The target was a YbeY-like metal-dependent hydrolase from Desulfovibrio, possibly a single domain of it, and the binder was a nanobody.

Target sequence: MDECVVVVEYPAHAWLSPFAPRELAVAVRAMAHTAANLTCSTSLSVDLHLVDDAAIQFANRKYMACAGPTNVLSFPGGEGMRGILLFSLDTFGRECLLYGQEPATHILRLLAHGMGHLAGLGHGAVMDTVCAACFEAARVAVD

Starting nanobody, numbered sequentially along the chain: DVQLQASGGGSVQAGGSLRLSCVASQNVFSDSFAGWYRQVPGSQRERVALIIGSLILYAGSVEGRFTISRDNAKNSIYLQMNNLKPEDSAVYYCRAEDGEDYWGQGTQVTVSS

The predicted pose of the binder on its target:
């Protein structure tokens, strides 16, 4: 299944995203295709969930044994299961405000990094290469 | 056309338990998004419990007391609510999302002290 489902947990927070859910679905699908090709993997099936700080903080604590909210979490799919990206719109908005990040570029950069982790990559040159390719593929797909 | 039917609400004393059920007319709770939200009049709906694929998330105020579960064979999700408190009083809504967003009609929970 190549479809990407984008879920907005709190519809009232959707205005914080520079892209509509359907545009994000296109971007994430392009990233997944790119990451799978570059890692010589089978296709990646990924869903994106736009959440708040409370939800991602809970997930970070419970599933990653880490404290605090974060911008994106990646949960690779098991056998027959889809991969999951949790993305905090609250943390994203704060980073754009505090660090002067351009919203469209920043969200695609963060999602590309999350995709690299879903593809099984750790930090390093391969991750950097895959992230750059995912970012560019997504930017072209949503332009 | 998908319909979600929420049930199981009612009145209980503090410390009591209730189990909410939400039955969908089609299989929309599979390996996608499902959840329970609640709303007190004059406030926004708030997250209570979510199933996101293999992940389960709870609001901090209900963690340890509420349990969400899913039964795909019955196209249903459930919310087991234990040790209920007056502040849990609200209308509880179930939600599914599988490309389209579906909400149940709500079921009232009232907890008296």
């Amino acid at each position: 299944m190549d479809e990407c489902v984008v879920v907005v947990e709190y519809p009232a927070h959707a205005w914080l995203s520079p892209f509509a859910p359907r545009e994000l679905a296109v971007a994430v699908r392009a990233m997944a295709h790119t990451a799978a090709n570059l890692t010589c993997s089978t296709s990646l099936s990924v869903d994106l969930h736009l959440v708040d700080d409370a939800a991602i903080q809970f997930a970070n604590r419970k599933y990653m044994a880490c404290a605090g909210p974060t911008n994106v979490l990646s949960f690779p799919g098991g056998e027959g299961m889809r991969g999951i990206l949790l993305f905090s719109l609250d943390t994203f908005g704060r980073e754009c405000l505090l660090y002067g990040q351009e919203p469209a570029t920043h969200i695609l950069r963060l999602l590309a990094h999350g995709m690299g982790h879903l593809a099984g990559l750790g930090h390093g040159a391969v991750m950097d290469t895959v992230c750059a390719a995912c970012f560019e593929a997504a930017r072209v797909a949503v332009d | 056309d998908v319909q979600l039917q929420a049930s199981g609400g009612g009145s209980v004393q503090a410390g009591g338990s209730l189990r909410l059920s939400c039955v969908a007319s089609q299989n929309v709770f599979s390996d996608s998004f499902a959840g329970w939200y609640r709303q007190v009049p004059g406030s926004q709906r708030e997250r209570v419990a979510l199933i996101i694929g293999s992940l389960i998330l709870y609001a901090g105020s209900v963690e340890g007391r509420f349990t969400i579960s899913r039964d795909n064979a019955k196209n249903s999700i459930y919310l087991q609510m234990n040790n209920l408190k007056p502040e849990d009083s609200a209308v509880y809504y179930c939600r599914a999302e599988d490309g389209e967003d579906y909400w149940g009609q709500g079921t009232q929970v009232t907890v008296s002290s």

All binding outcomes below were derived from interface scores on predicted structures; neither the structures nor the outcomes were measured.

The first candidate carried two substitutions in the starting design, leucine 55 to isoleucine and aspartate 98 to arginine. Once this variant was considered, binding to the target was expected to stay about level with the baseline, which was left unchanged. In CDR2, Leu55 packed on target Tyr63, Phe75, Ile84 and Leu86; Ile55 kept all but Leu86. In CDR3, residue 98 had no steady target contact before or after. The two side chains at position 55 are similar in size and equally apolar, which probably explains the small effect.

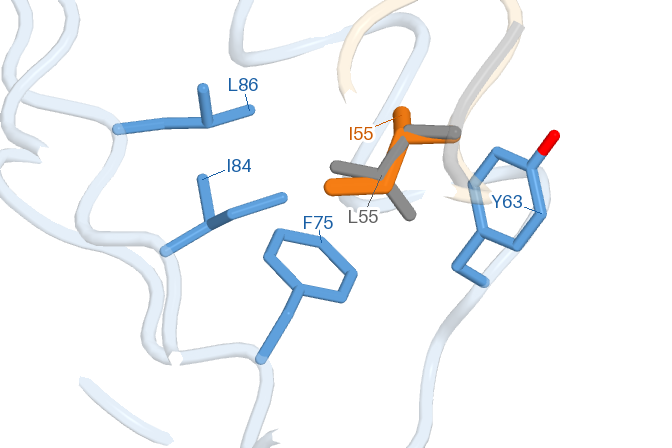
Leucine 55 to isoleucine, with the old side chain in gray, the new one in orange and target residues Tyr63, Phe75, Ile84 and Leu86 in blue. Each close-up shows one of several predicted models, with close polar atoms joined by dashes; the description keeps to bonds found in a majority of the models.

The next candidate combined phenylalanine 33 to asparagine with leucine 57 to phenylalanine. Its predicted affinity went down sharply, and the baseline was retained. Phe33, in CDR1, had packed on Val7 and His49 in the target's strands, while Leu57, in CDR2, had packed on helix residues Phe58 and Ala59. The model gave no reliable placement for the variant, so its new contacts could not be read. Asparagine offers little apolar surface to Val7, and phenylalanine may be too bulky beside Phe58; the pair did not separate these effects.

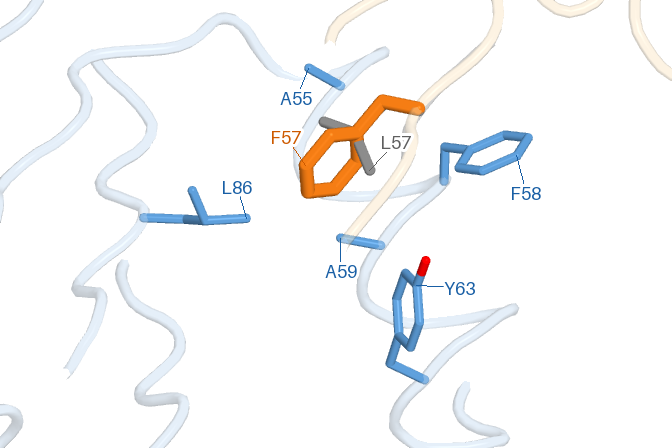
Leucine 57 to phenylalanine, laid onto the earlier design's pose, near target residues Ala55, Phe58, Ala59, Tyr63 and Leu86.

Phenylalanine 33 to asparagine was then paired with leucine 50 to methionine. With both applied, binding was presumably much reduced, and neither was carried forward. Leu50, in CDR2, had packed on target Glu9, next to the strand surface covered by Phe33. Again the predicted complex was too uncertain for contacts to be assigned. Loss of the aromatic ring at 33 was a plausible contributor, but the share due to methionine remained unknown.

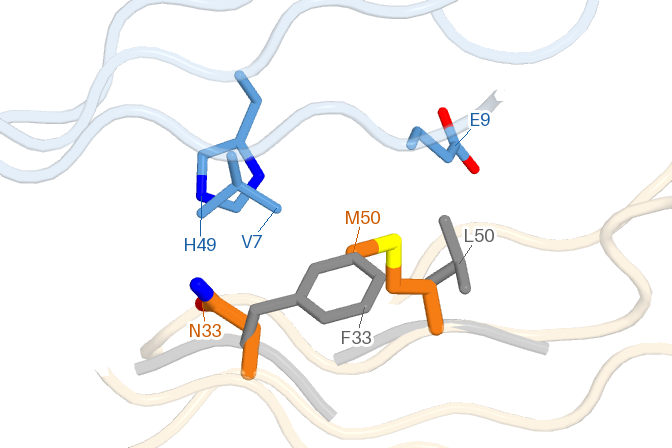
Phenylalanine 33 to asparagine and leucine 50 to methionine, near target residues Val7, Glu9 and His49.

In the following candidate, isoleucine 52 to alanine accompanied leucine 55 to isoleucine. Basically, the pair pushed predicted binding steeply downward, and the baseline stood. Ile52, in CDR2, had packed on target His49, Ile84 and Leu86, sharing the last two with Leu55. No dependable pose was obtained. Alanine is much smaller than isoleucine and probably left part of this apolar surface uncovered. The same change at 55 had been tolerated in the first candidate, which cast suspicion on position 52 without proving it.

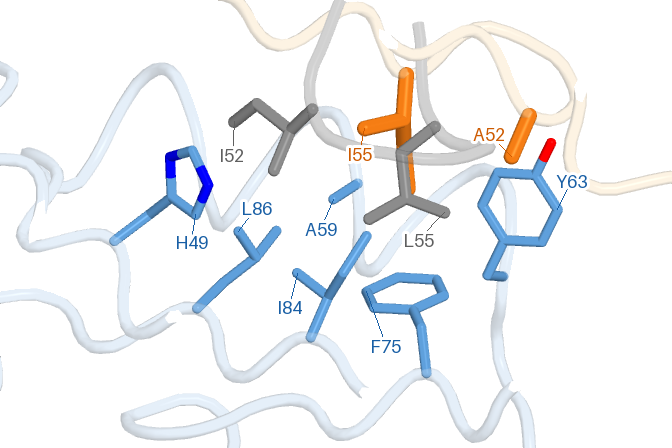
Leucine 55 to isoleucine and isoleucine 52 to alanine, near target residues His49, Ala59, Tyr63, Phe75, Ile84 and Leu86.

Leucine 57 to glycine and tyrosine 58 to arginine were evaluated together for their effect on binding to the target, and the predicted call was strongly unfavorable. The baseline was kept. Leu57 had packed on target Phe58 and Ala59, and its CDR2 neighbor Tyr58 also lay against Phe58. The variant's position on the target was not resolved with confidence. Glycine has no side chain with which to cover the helix, and this loss probably mattered; the effect of arginine could not be told apart from it.

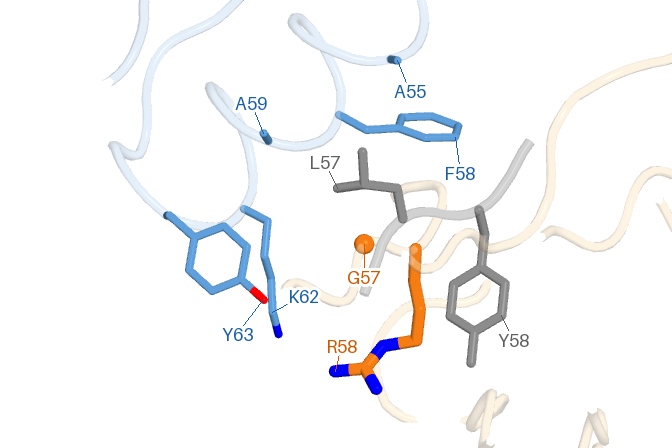
Leucine 57 to glycine and tyrosine 58 to arginine, near target residues Ala55, Phe58, Ala59, Lys62 and Tyr63.

Glutamate 97 to alanine and aspartate 98 to arginine, both in CDR3, came next. In silico, this variant's affinity improved greatly over the baseline, and both substitutions were carried forward. Ala97 still packed on target Val7, as Glu97 had, and Arg98 made slight contact with Val5. Elsewhere, binder Tyr37 now packed on target Tyr10, and Arg95 on Pro11. Removing a negative charge beside an apolar valine may have helped. Aspartate 98 to arginine had brought no gain when paired with leucine 55 to isoleucine, but neither substitution was tested alone.

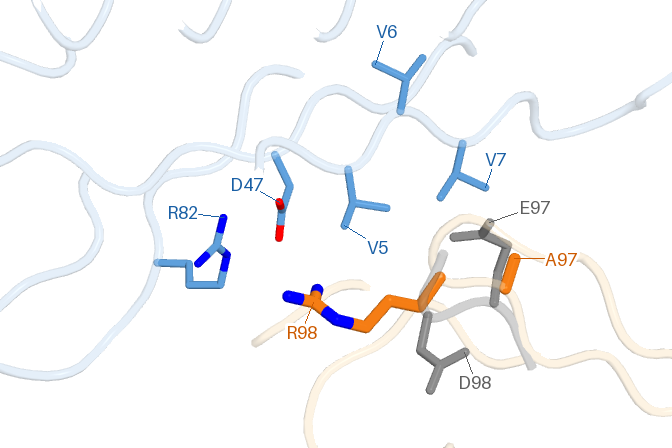
Glutamate 97 to alanine and aspartate 98 to arginine, near target residues Val5, Val6, Val7, Asp47 and Arg82.

On this new baseline, isoleucine 52 to leucine was joined to leucine 57 to aspartate. Once the variant was considered, binding was expected to decrease greatly relative to the baseline, which did not change. Ile52 still packed on target His49, Ile84 and Leu86 before the substitution, and Leu57 on Phe58 and Ala59. The variant yielded no trustworthy pose. A charged aspartate suits the apolar side of Phe58 poorly, a likely reason for at least part of the loss.

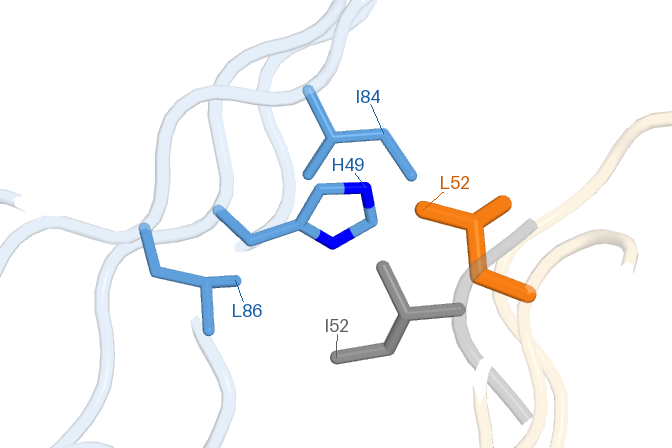
Isoleucine 52 to leucine, laid onto the earlier design's pose, near target residues His49, Ile84 and Leu86.

Phenylalanine 33 to glycine and leucine 50 to isoleucine followed. Predicted affinity for the variant went down by a wide margin, and both were dropped. Here the contacts were readable. Gly33 retained only a faint touch on target His49, whereas Ile50 packed on Glu9 as Leu50 had. Binder Tyr37 and Arg95 gained polar contacts with Glu9, but Arg47 lost its salt bridge with Glu9 and its backbone hydrogen bond to Tyr10, and Ile52 lost Leu86. The missing side chain at 33 was the most visible local deficit.

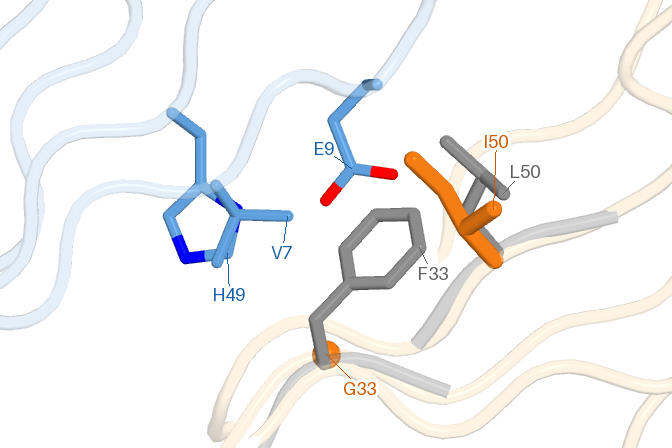
Phenylalanine 33 to glycine and leucine 50 to isoleucine, near target residues Val7, Glu9 and His49.

Another candidate held isoleucine 52 to threonine and arginine 95 to serine. With these applied, binding to the target was presumably greatly reduced, and the baseline remained. Ile52 had covered target His49, Ile84 and Leu86. Arg95, in CDR3, had used its side chain to hydrogen-bond the backbone of target Val8 and Glu9, and had packed on Pro11. The new arrangement could not be modelled confidently. Serine is shorter and uncharged, so it probably could not replace arginine's reach, though threonine's polarity may also have contributed.

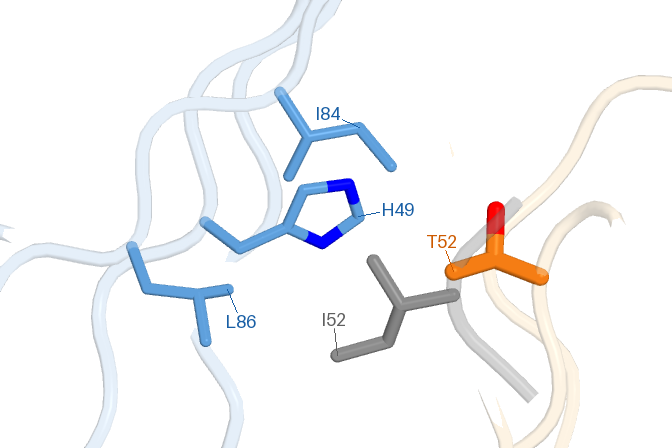
Isoleucine 52 to threonine, laid onto the earlier design's pose, near target residues His49, Ile84 and Leu86.

Leucine 57 to serine was tested with arginine 98 to tyrosine. Basically, the two pushed predicted binding far downward, and the baseline was not replaced. Before the change, Leu57 packed on target Phe58 and Ala59, while Arg98 only grazed Val5. The prediction left the variant's contacts undefined. Since Arg98 had contributed little visible contact, the small, polar serine was the likelier source of the loss, but this was not isolated.

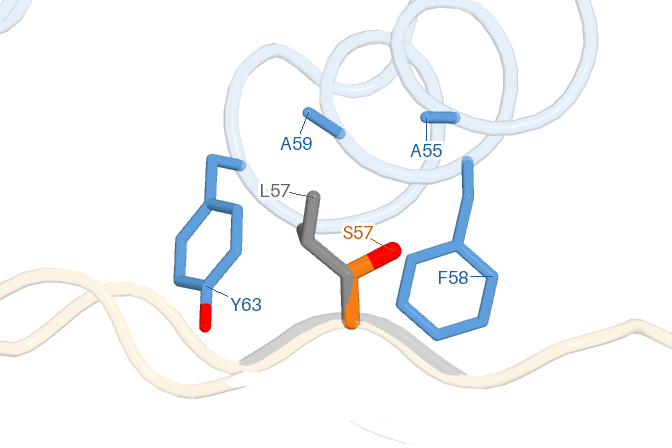
Leucine 57 to serine, laid onto the earlier design's pose, near target residues Ala55, Phe58, Ala59 and Tyr63.

Three substitutions then came together: aspartate 31 to phenylalanine, phenylalanine 33 to serine and serine 54 to proline. They were evaluated for their effect on binding, and the predicted call was favorable, a plain gain; all three entered the baseline. Ser33 exchanged packing on target Val7 and His49 for a hydrogen bond to Glu9. Phe31 made no steady contact, and Pro54 made only light ones, with Tyr63 and Ile84. Arg95 gained a salt bridge with Glu9, while Arg47 lost its own and its backbone bond to Tyr10, and Ile52 lost Leu86. These same losses had accompanied the glycine 33 candidate, so they did not by themselves decide the outcome. A small hydroxyl side chain near a charged glutamate was a reasonable, unproven explanation.

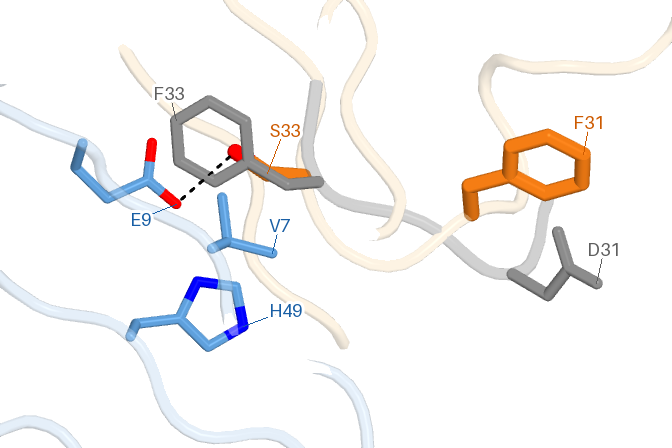
Phenylalanine 33 to serine and aspartate 31 to phenylalanine, near target residues Val7, Glu9 and His49.

Proline 54 to serine, a reversal, was paired with leucine 57 to aspartate. In silico, the variant's affinity declined markedly relative to the baseline, which was kept with Pro54 in place. Pro54 had touched target Tyr63 and Ile84 only lightly; Leu57 had packed on Phe58 and Ala59. No pose was predicted with confidence. Placing a negative charge against this apolar helix surface probably cost more than the change at 54, although the two were not separated.

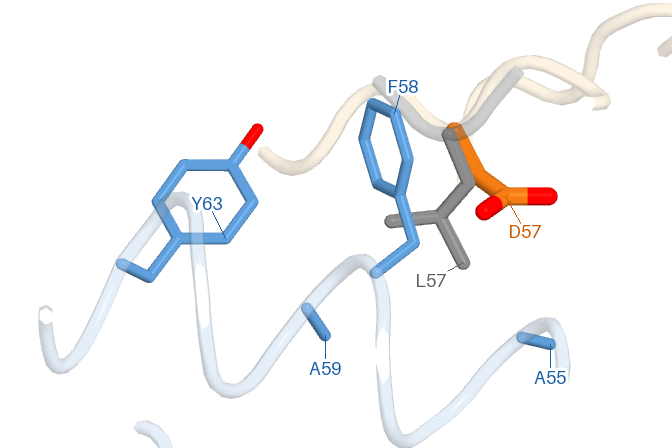
Leucine 57 to aspartate, near target residues Ala55, Phe58, Ala59 and Tyr63.

A further candidate contained isoleucine 56 to leucine, leucine 57 to glutamate and arginine 95 to valine. Once it was considered, binding was expected to decrease heavily relative to the baseline, and none of the three was adopted. The backbone of binder residue 56 had hydrogen-bonded target Lys62 and Tyr63, Leu57 had covered Phe58 and Ala59, and Arg95 had bonded the backbone of Val8 and formed a salt bridge with Glu9. The variant's pose was unreliable. Valine cannot form that salt bridge, a probable but not exclusive cause.

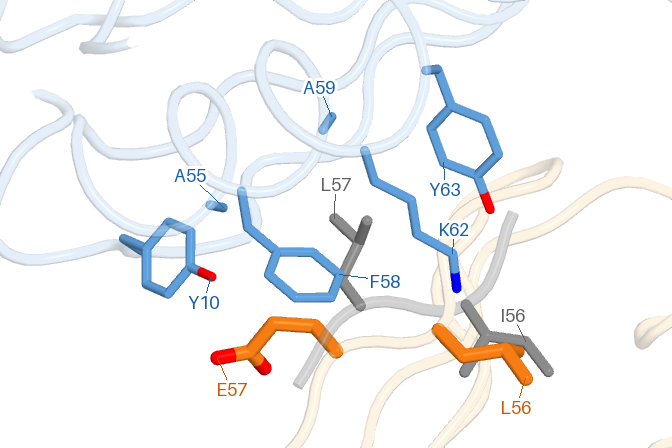
Leucine 57 to glutamate and isoleucine 56 to leucine, near target residues Tyr10, Ala55, Phe58, Ala59, Lys62 and Tyr63.

Serine 32 to tyrosine, serine 33 to threonine and alanine 97 to valine were introduced next. Predicted affinity for the variant went down strongly, and the baseline persisted. In CDR1, Ser32 had hydrogen-bonded target Asp47, but Tyr32 had no steady contact. Thr33 bonded and packed on His49 in place of Ser33's bond to Glu9. Val97 packed on Val7 more firmly than Ala97 had. The added apolar contact evidently did not compensate, perhaps because the bulkier CDR1 side chains disturbed the polar contacts.

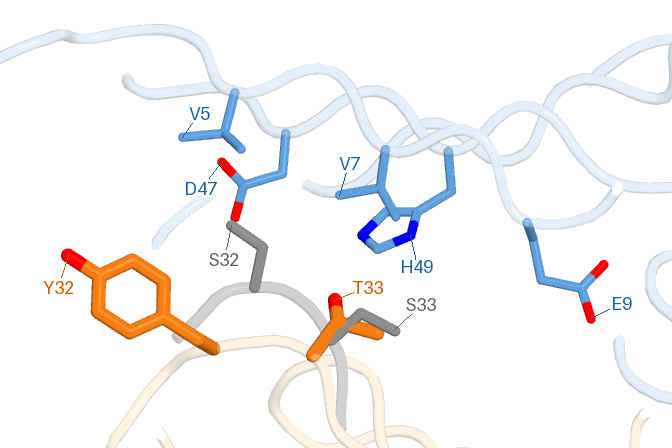
Serine 33 to threonine and serine 32 to tyrosine, near target residues Val5, Val7, Glu9, Asp47 and His49.

Serine 33 to aspartate was combined with alanine 97 to isoleucine. With both applied, binding was presumably reduced by a large amount, and the baseline was unaltered. Asp33 hydrogen-bonded target His49 rather than Glu9, and Ile97 packed on Val7. Arg47 regained packing and a salt bridge with Glu9, whereas Arg95 exchanged its salt bridge for a hydrogen bond to that residue's backbone. An aspartate near target Glu9 places two negative charges close together, a likely penalty despite the new contacts.

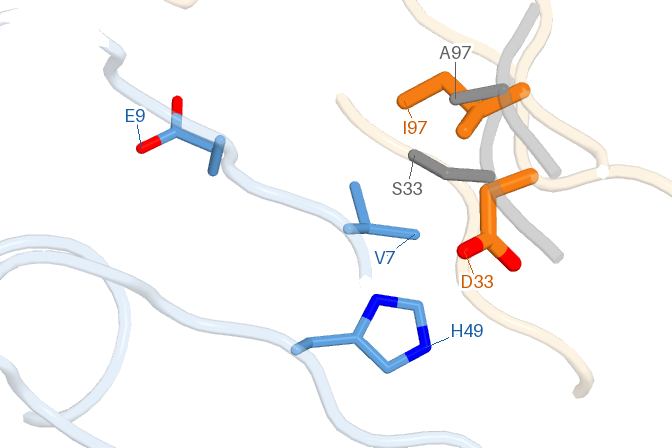
Serine 33 to aspartate and alanine 97 to isoleucine, near target residues Val7, Glu9 and His49.

Isoleucine 52 to leucine returned, now with leucine 57 to tyrosine. Basically, the pair pushed predicted binding far downward, and the baseline held. Ile52 had packed on target His49 and Ile84, and Leu57 on Phe58 and Ala59. The model again failed to settle on a pose. Tyrosine is larger than leucine and carries a hydroxyl, so it may have fitted the helix surface poorly; the contacts did not show what leucine 52 contributed.

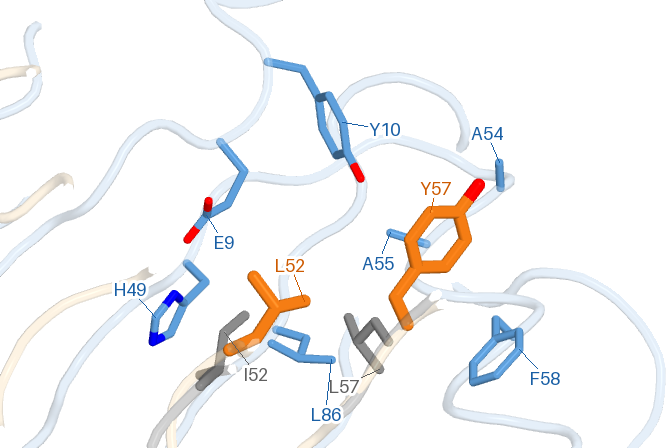
Leucine 57 to tyrosine and isoleucine 52 to leucine, near target residues Glu9, Tyr10, His49, Ala54, Ala55, Phe58 and Leu86.

Alanine 34 to valine, in CDR1, was joined to leucine 55 to isoleucine. The pair was evaluated for its effect on binding to the target, and the predicted call was favorable, a plain improvement; both were carried forward. Ile55 packed on target Tyr63, Phe75, Ile84 and Leu86, adding Ile84 to the contacts of Leu55. Position 34 had no steady contact in either form, and the Tyr37 side chain gained a hydrogen bond to the backbone of Tyr10. Fuller apolar packing at 55 may have helped, but the same substitution had been neutral in the first candidate, so credit could not be assigned.

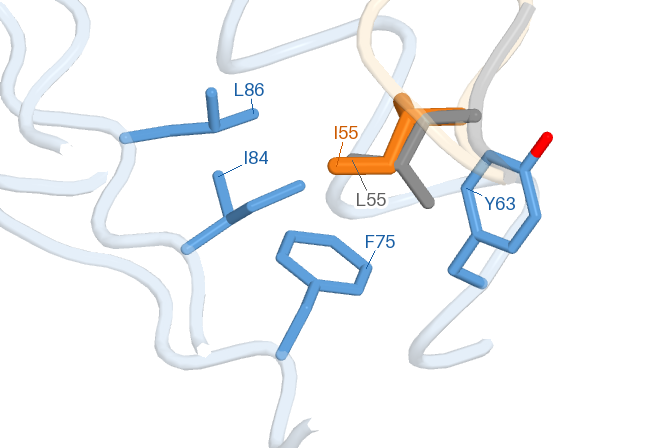
Leucine 55 to isoleucine, near target residues Tyr63, Phe75, Ile84 and Leu86.

Leucine 50 to arginine and tyrosine 58 to glutamate formed another candidate. In silico, its affinity declined severely relative to the baseline, and neither was kept. Arg50 formed a salt bridge with target Glu9, Glu58 still packed on Phe58, and Ser32 bonded Asp47. Against this, Tyr37 lost both its contacts with Tyr10, and Arg45 lost its backbone hydrogen bond to the same residue. Glutamate is a poor match for an aromatic ring, which may have outweighed the new salt bridge.

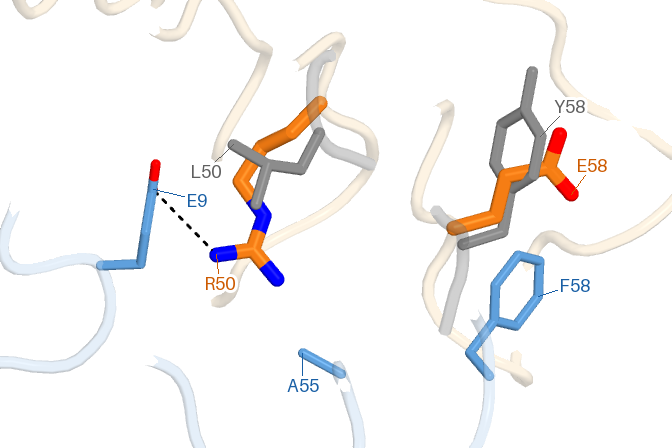
Leucine 50 to arginine and tyrosine 58 to glutamate, near target residues Glu9, Ala55 and Phe58.

The overall best was therefore the candidate that added valine 34 and isoleucine 55. It differed from the start by Phe31, Ser33, Val34, Pro54, Ile55, Ala97 and Arg98, and was predicted to bind far better than the starting design.

Sequence of the best design: DVQLQASGGGSVQAGGSLRLSCVASQNVFSFSSVGWYRQVPGSQRERVALIIGPIILYAGSVEGRFTISRDNAKNSIYLQMNNLKPEDSAVYYCRAARGEDYWGQGTQVTVSS

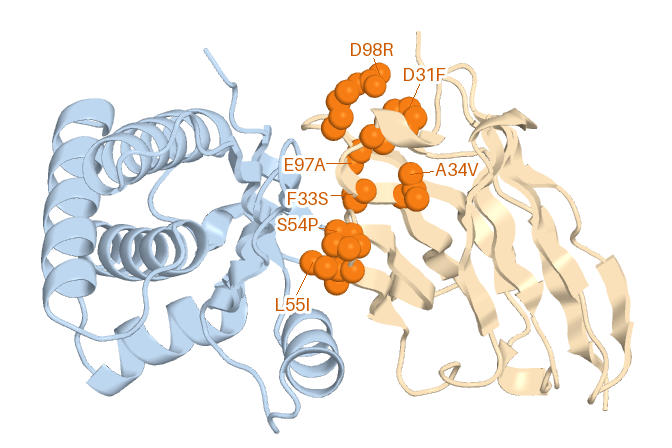
The whole final complex, with the target in pale blue, the binder in pale orange and the side chains that differ from the start as orange spheres.

Taken together, the predictions favored a binder that places an apolar CDR2 against the target and surrounds it with well-placed polar contacts. Leu57 belonged on target Ala55, Phe58 and Ala59: larger, smaller and charged replacements all coincided with large losses, though always alongside other substitutions. Ile52 was best left as it was, since alanine, threonine and leucine all appeared in failed combinations. Position 55 accepted leucine or isoleucine over Tyr63, Phe75, Ile84 and Leu86. Leu50 and Tyr58 were also best retained, with the same reservation.

Around target Glu9, the predictions favored Arg95, whose serine and valine replacements fell in failed sets, and a small hydroxyl side chain at 33. Phenylalanine served there in the earlier baselines, whereas asparagine, glycine, threonine and aspartate accompanied large losses. At 97, alanine beside Val7 was favored over glutamate as part of a pair, and larger apolar residues came with losses. The benefits of Phe31, Val34, Pro54 and Arg98 remained unassigned, because each arrived with other changes and made little or no direct contact. The main things to avoid were charge against the Phe58 surface, added negative charge near Glu9, and the assumption that one new salt bridge or tighter packing contact offsets losses elsewhere.